# Fitting a minibinder to the helical face of sigma-70

A methionine sits among phenylalanines and an isoleucine on this face of RNA polymerase subunit sigma-70, forming a greasy patch bordered by polar and acidic residues.

Target: MESDEELVRRTLSEGSHHFGVLIQRYADYLFGLGMRLTSGNKELAEDISQQAFMRSFTYLKSFNSQKKFKHWLTGIAVNCYKDLIQKESQYLSLNIKDEPNYTPHLEGNTDFFNLIKPLNEDEKVLFTLKYVYEYQVNEIADLLNQKLGTVKSKLSRAVEKLT

Starting 90-residue minibinder: MSREDIREEFREMRRVFGPRFPELDDDQLDLLLEVLEKIADEPPDGNPEEELDRVVKRLYGKDDDNRDRRLVQLFIFVQIFLRRRRRRKR

Predicted starting complex, target first:
């Protein structure tokens, strides 16, 4: 099985079709992340994953091969999420967040979404990365370009809101 | 599972993604759907990326400076399409 870093190298040196393997490898991961961050909004989750793959391809030469591709891609996806919620907030006068699009697959996702509902958007990101995806706090700090202490204090605050 | 169901799914994706989704006329959509059916029905002896690359060349021409970007974009939408198809089988 080729490593992510080798696939990146081959994408840059041999052709863009090698990036297709990275897309297949991470499509379910990015969709799941988007679903958790958007409280089950399927179309926004698909939009996040599409934009994250396109941005990562566009800036692929900037990837540091000494780091994990998955972490770099995750950081890009979080930024895509933040950009999307900023655009969607321009329409919040319609209370769209309180009436999410129905999804036909409610396999316990509504329980998670209800759990984190009190969290603001930054807190949702940190909580999801820490407790759903089990990233360590130093990895979260690195992947989001935030100070370790800031991540720790925001996570502590998020946990207090849920207890 | 029918070709009509697949075409409707693809049209729904076009409505959802707007300008980010490739604009395809009916002939171009038929070409893409034939490739997707081929990928879905057969073992991957062929390289599906090569078939998608041929589709990109026919859709956007041979002199397209953005060919690689369009190929990657098409791969992403194929993965979204396949995920939606799996959810419908539940």
């Amino acid at each position: 099985m080729e490593s992510d870093e080798e696939l990146v190298r081959r994408t840059l040196s041999e052709g863009s079709h090698h990036f297709g393997v990275l897309i297949q490898r991470y499509a379910d991961y990015l969709f799941g992340l988007g679903m958790r961050l958007t409280s089950g909004n399927k179309e926004l989750a698909e939009d996040i994953s599409q934009q994250a793959f396109m941005r990562s391809f566009t800036y692929l030469k900037s990837f540091n091969s000494q780091k994990k591709f998955k972490h770099w891609l995750t950081g890009i996806a979080v930024n895509c999420y933040k950009d999307l919620i900023q655009k969607e907030s321009q329409y919040l006068s319609l209370n769209i967040k309180d009436e999410p699009n129905y999804t036909p697959h409610l396999e316990g996702n509504t329980d998670f979404f209800n759990l984190i509902k009190p969290l603001n958007e930054d807190e949702k990101v940190l909580f999801t990365l820490k407790y759903v995806y089990e990233y360590q706090v130093n990895e979260i700090a690195d992947l989001l370009n935030q100070k370790l202490g800031t991540v720790k204090s925001k996570l502590s605050r998020a946990v207090e809101k849920l207890t | 599972m029918s070709r009509e169901d697949i075409r409707e799914e693809f049209r729904e994706m076009r409505r959802v993604f707007g300008p980010r989704f490739p604009e395809l006329d009916d002939d171009q959509l038929d070409l893409l759907l034939e490739v997707l059916e081929k990928i879905a029905d057969e073992p991957p002896d062929g390289n599906p990326e090569e078939e998608l690359d041929r589709v990109v060349k026919r859709l956007y021409g041979k002199d397209d400076d953005n060919r690689d970007r369009r190929l990657v974009q098409l791969f992403i939408f194929v993965q979204i399409f396949l995920r939606r198809r799996r959810r419908r089988k539940r």

The binder's fourth helix lies across the patch, with Val72, Phe75 and Ile76 facing the target and arginines reaching the acidic rim. Every structure and binding change here comes from a computational model, and none has been observed experimentally.

## The polar rim and nearby loop

The opening round makes F17Y and F77Q, where the binder's phenylalanines rest against target Glu46 and Gln50, respectively. The pair is disfavored by the calculation. Each new side chain hydrogen-bonds to that same partner, but binder Val16 loses target Glu43. Exposed hydrogen bonds may gain little, since water offers the same.

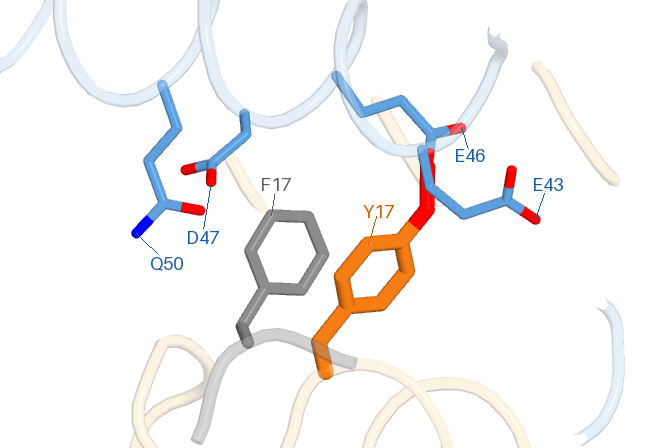
F17Y near target Glu46 and Gln50, with the old side chain gray, the new one orange and target residues blue. Throughout, dashed lines are the polar contacts of just the one model drawn; the text follows the consensus of the predictions, so the two can differ.

Next comes L24E, at a binder loop position with no steady target contact. The modelled interface improves, and this becomes the working design. The glutamate makes no contact either, but binder Asn47 gains a hydrogen bond to the target's Gly20 backbone, suggesting an indirect effect.

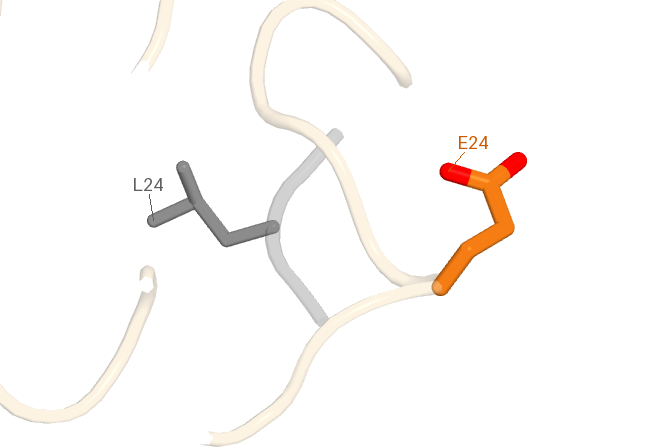
L24E, with no target residue close enough to draw.

## Along the fourth helix

Round 3 pairs A40K, away from the interface, with R83E, whose arginine lies against target Phe31. Together they are predicted to be very harmful. The model cannot place the binder reliably, so neither change can be singled out.

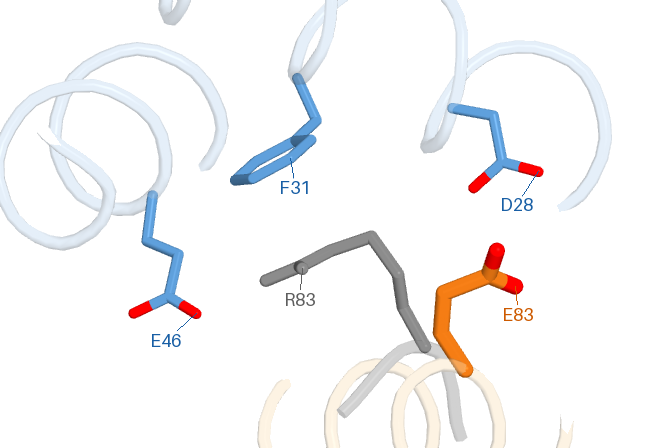
R83E overlaid on the earlier pose, near target Asp28, Phe31 and Glu46.

Q73L alone replaces a binder glutamine that touches target Met54. The calculation strongly disfavors it and finds no dependable binding arrangement. Leucine looks a natural partner for methionine, but this position may need glutamine's polar tip or unbranched reach.

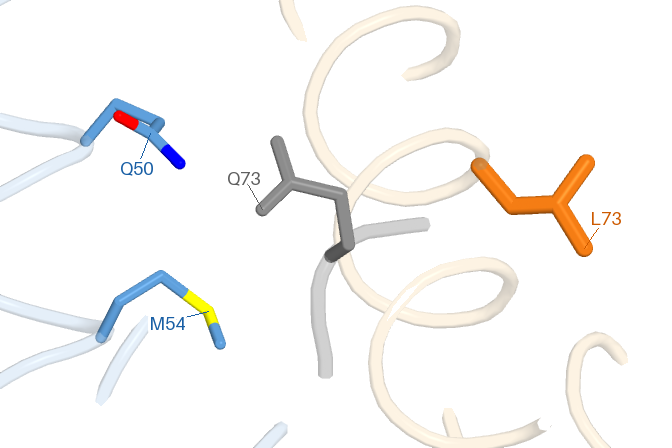
Q73L overlaid on the earlier pose, beside target Gln50 and Met54.

Round 5 combines Q79L and R84I. Binder Gln79 contacts target Ile23, Gln24 and Ala27, while Arg84 forms a salt bridge with target Glu46. The modelled interface deteriorates sharply, leaving the binder's placement uncertain. Isoleucine cannot make that bridge, though either change could be responsible.

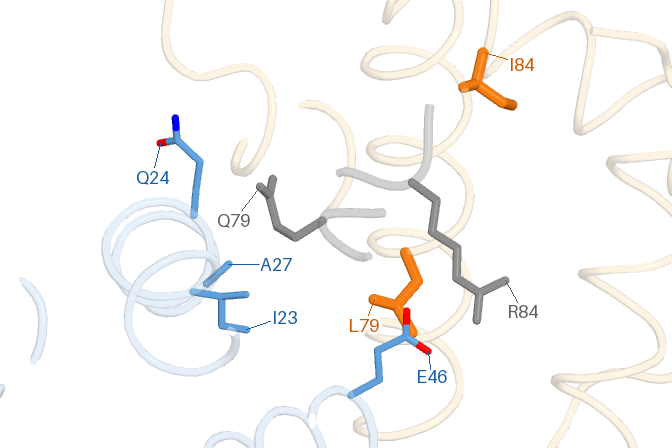
Q79L and R84I overlaid on the earlier pose, near target Ile23, Gln24, Ala27 and Glu46.

E23I then alters a noncontacting binder loop residue, while F75M replaces a ring lying on target His17, Gly20 and Ile23. This pair is predicted to be helpful and is kept. Met75 retains target Gly20 and Ile23, and the new isoleucine stays off the interface. Flexible methionine may suit the shallow surface over glycine, although its contribution is not isolated.

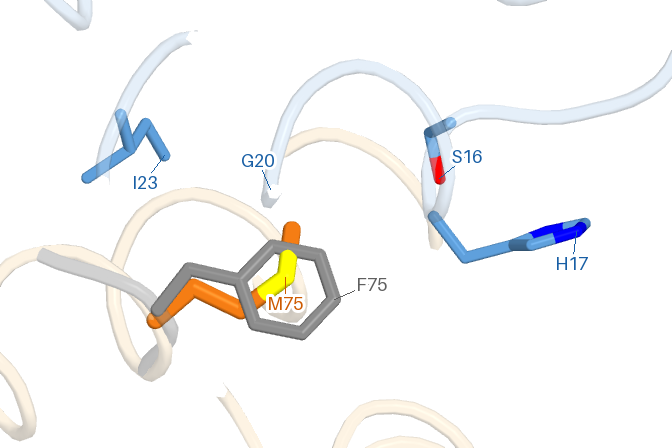
F75M beside target Ser16, His17, Gly20 and Ile23.

Round 7 brings N47G, D68V, L71K and Q79D. Binder Asn47 hydrogen-bonds to the target's Gly20 backbone, and Asp68 to target Ser16. Leu71 grazes target Ser16 and His17, and Gln79 meets target Ile23 and Gln24. The set is disfavored by the calculation. Val68 reaches target Phe57 and Lys71 bonds to Ser16, but both original hydrogen bonds disappear, as does binder Arg86's bridge to target Asp28. Asp79 also puts a charge against target Ile23, a plausible cost.

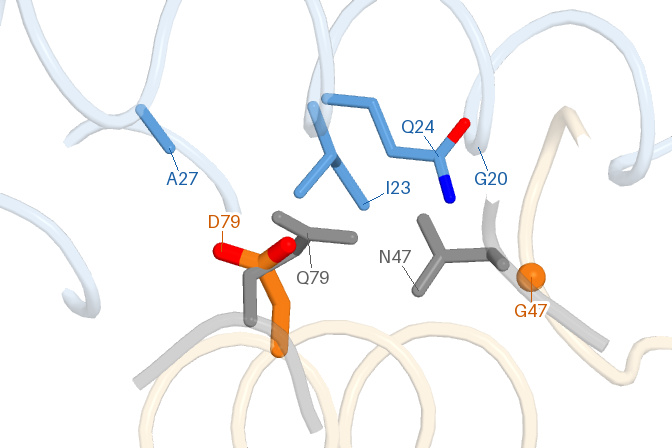
Q79D and N47G near target Gly20, Ile23, Gln24 and Ala27.

E8R, L71V, I76V and R83E follow. Binder Glu8 has no steady partner, Leu71 brushes target Ser16 and His17, and Ile76 sits among target Ile23, Gln50, Phe53 and Met54. Arg83 engages the target's Ala27 backbone, Asp28 and Phe31. The modelled interface improves, and the whole set carries forward.

Val76 keeps its neighbors except Met54, Val71 skims Ser16, and Arg8 stays clear. Smaller side chains may let the helix settle better. Glu83 now sits near the like-charged Asp28, so it may merely be tolerated; its presence suggests that A40K or the different background mattered in round 3.

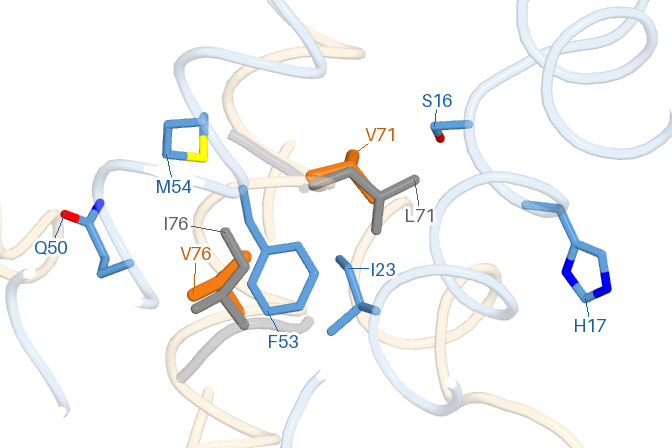
I76V and L71V near target Ser16, His17, Ile23, Gln50, Phe53 and Met54.

## The flanking loops and central patch

Round 9 makes F17S and N47D. Binder Phe17 leans on target Glu46 and Asp47, while binder Asn47 touches target Gly20 and hydrogen-bonds to the His17 backbone. The prediction is that this is very harmful. Neither replacement holds a contact, and binder Arg20 loses its salt bridge. Serine probably lacks the bulk, and aspartate lacks asparagine's hydrogen-bond donor.

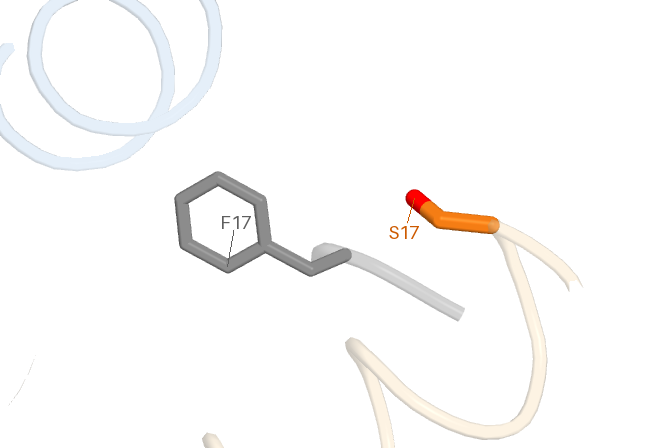
F17S, with no target residue close enough to draw.

With V72F and M75Y, aromatic rings replace the binder valine on target Phe19, Met54 and Phe57 and the methionine on target Ser16 and Gly20. The calculation strongly disfavors the pair and yields no trustworthy pose. Crowding is a likely explanation, especially where a small valine fitted.

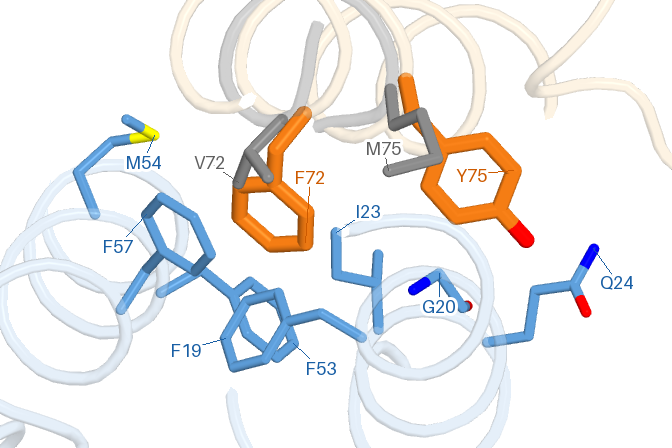
V72F and M75Y overlaid on the earlier pose, near target Phe19, Gly20, Ile23, Met54 and Phe57.

Round 11 tests F17L, N47Y, I80L and R86L. Binder Phe17 contacts target Glu46 and Asp47, Asn47 holds target His17 and Gly20, Ile80 touches target Glu46, and Arg86 bridges to target Asp28. The modelled interface deteriorates badly. Leu17 keeps Asp47 and Leu80 reaches target Ala27, Ser49, Gln50 and Phe53, but Tyr47 and Leu86 find no partners. The added packing apparently cannot offset the lost polar contacts.

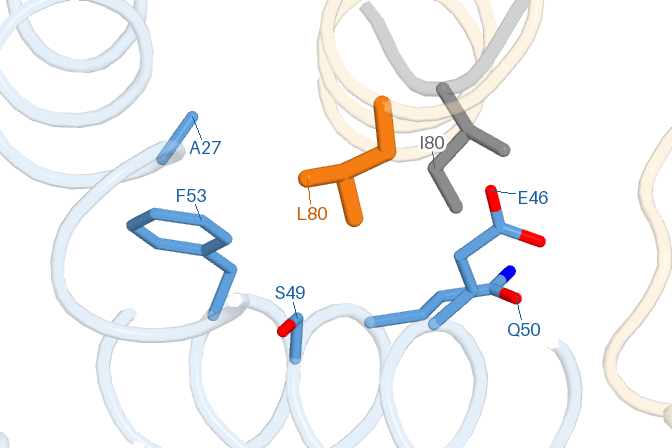
I80L among target Ala27, Glu46, Ser49, Gln50 and Phe53.

R20E reverses a binder charge that pairs with target Asp47, and D27A accompanies it at a noncontacting position. The calculation favors this variant, which becomes the working design. Neither new residue touches the target, but binder Val16 shifts onto target Glu46 and Asp47 and gains a backbone hydrogen bond to Gln50. That repositioning may outweigh the lost bridge.

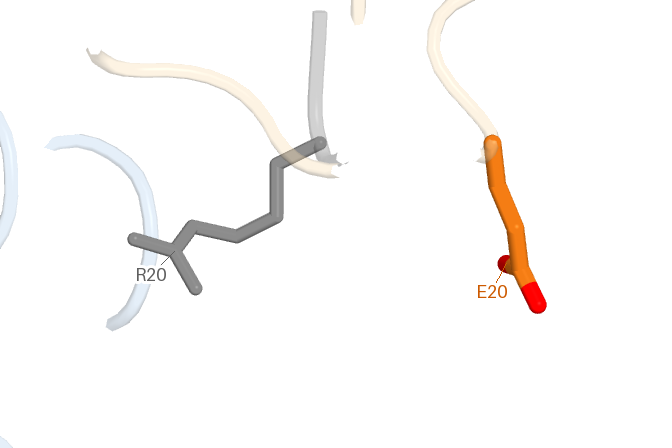
R20E, with no target residue close enough to draw.

## Around the target's Gln50 and Met54

Round 13 combines F17H, V72R, Q73F and E83N. Binder Phe17 touches target Gln50, Val72 sits on target Phe19, Met54 and Phe57, Gln73 meets Met54, and Glu83 lies near target Asp28. The combination is predicted to be very harmful. The binder docks differently, with its His17 on target Thr58, Arg72 on target His17, Phe73 on Phe57 and Asn83 grazing Ala27. Arginine probably fits poorly in the valine's greasy seat.

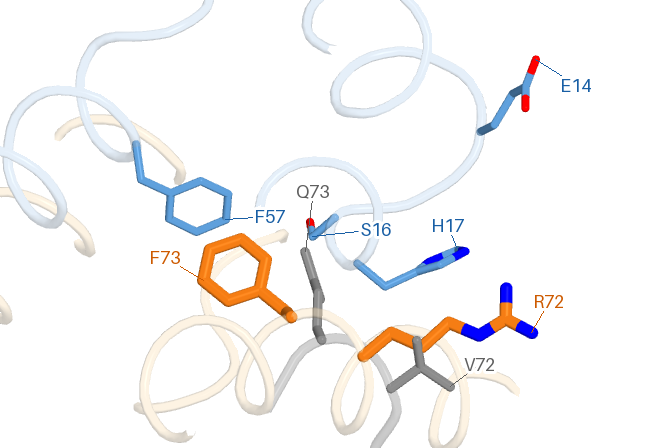
V72R and Q73F, with the old binder overlaid on the new pose, near target Glu14, Ser16, His17 and Phe57.

Q73L returns alongside F77Q; binder Gln73 still touches target Met54, while Phe77 now has no steady contact. The modelled interface deteriorates markedly. Leu73 contacts target Gln50 and Met54, and Gln77 hydrogen-bonds to Gln50. However, binder Arg15 loses its bridge to target Glu43 and Val16 loses target Glu46 and Asp47, so local gains may come at the first helix's expense.

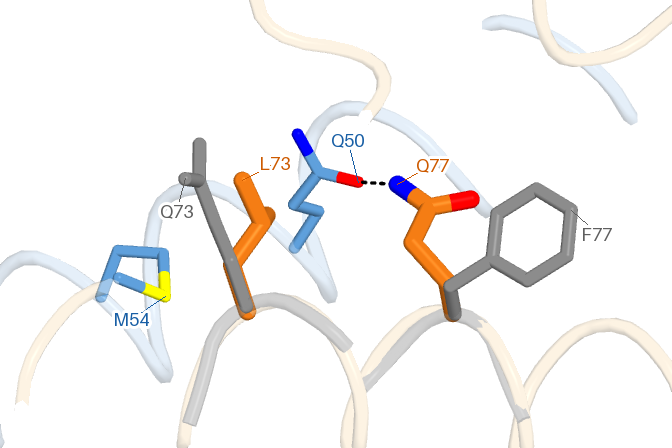
Q73L and F77Q beside target Gln50 and Met54.

Another round pairs Q73L with Q79I, replacing the binder glutamines on target Met54 and on target Ile23 and Ala27. This is strongly disfavored by the calculation, and no reliable docking emerges. Q73L alone behaved similarly, so little can be inferred about Q79I.

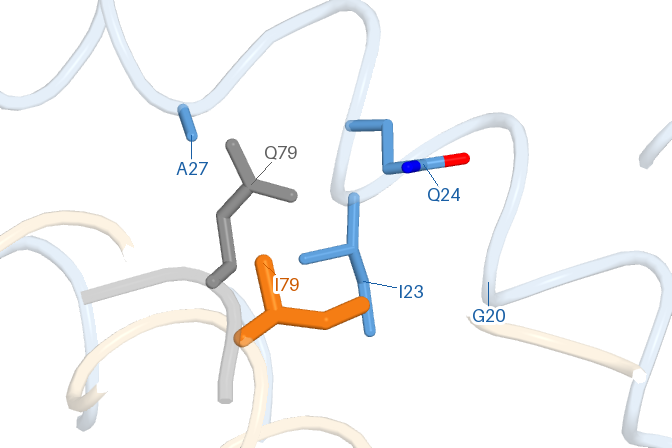
Q79I overlaid on the earlier pose, near target Gly20, Ile23, Gln24 and Ala27.

G61E and F77Q change binder residues that both lack steady target contacts. The pair is predicted to be very harmful. Neither replacement gains a partner, while binder Val16 and Asp45 lose backbone hydrogen bonds to target Gln50 and Gln24. The loop glycine or the phenylalanine may support the binder's shape, but the contacts do not settle it.

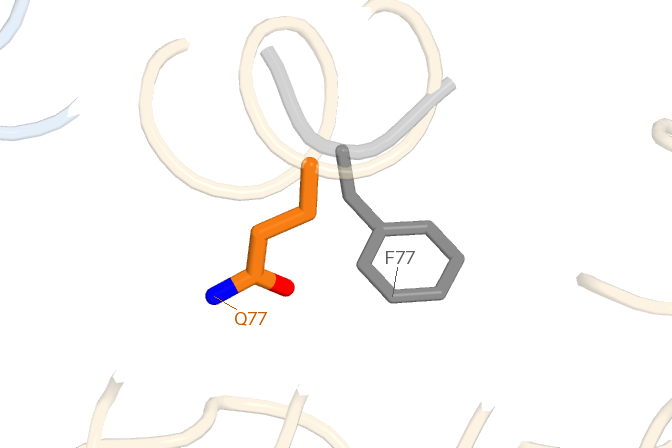
F77Q, with no target residue close enough to draw.

## What the site asks for

The best design is the one from round 12, carrying E8R, R20E, E23I, L24E, D27A, L71V, F75M, I76V and R83E. The calculation strongly favors it over the start and models its interface confidently.

Final sequence: MSREDIRREFREMRRVFGPEFPIEDDAQLDLLLEVLEKIADEPPDGNPEEELDRVVKRLYGKDDDNRDRRVVQLMVFVQIFLERRRRRKR

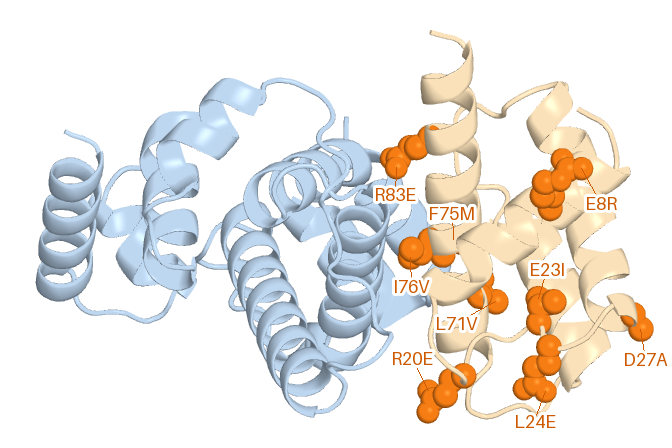
The final complex, with the target pale blue, the binder pale orange and changed side chains as orange spheres.

The predictions favor modest hydrophobic side chains in the center: binder Val72 on target Phe19, Met54 and Phe57, Met75 over target Gly20 and Ile23, and Val76 against target Ile23, Gln50 and Phe53. Beside them they favor glutamine at binder position 73, the clearest single-position result, and more tentatively at 79.

At the acidic rim, the favored design uses binder Arg15 against target Glu43, Arg84 and Arg87 against Glu46, and Arg86 against Asp28, with Val16 and Phe17 close to target Gln50. Not every salt bridge is needed, since those from binder positions 20 and 83 disappear in favored variants.

The calculations argue against leucine at binder position 73 and, on evidence from combined changes only, against bulky residues at 72, glutamine at 77, and replacing Phe17 or Asn47.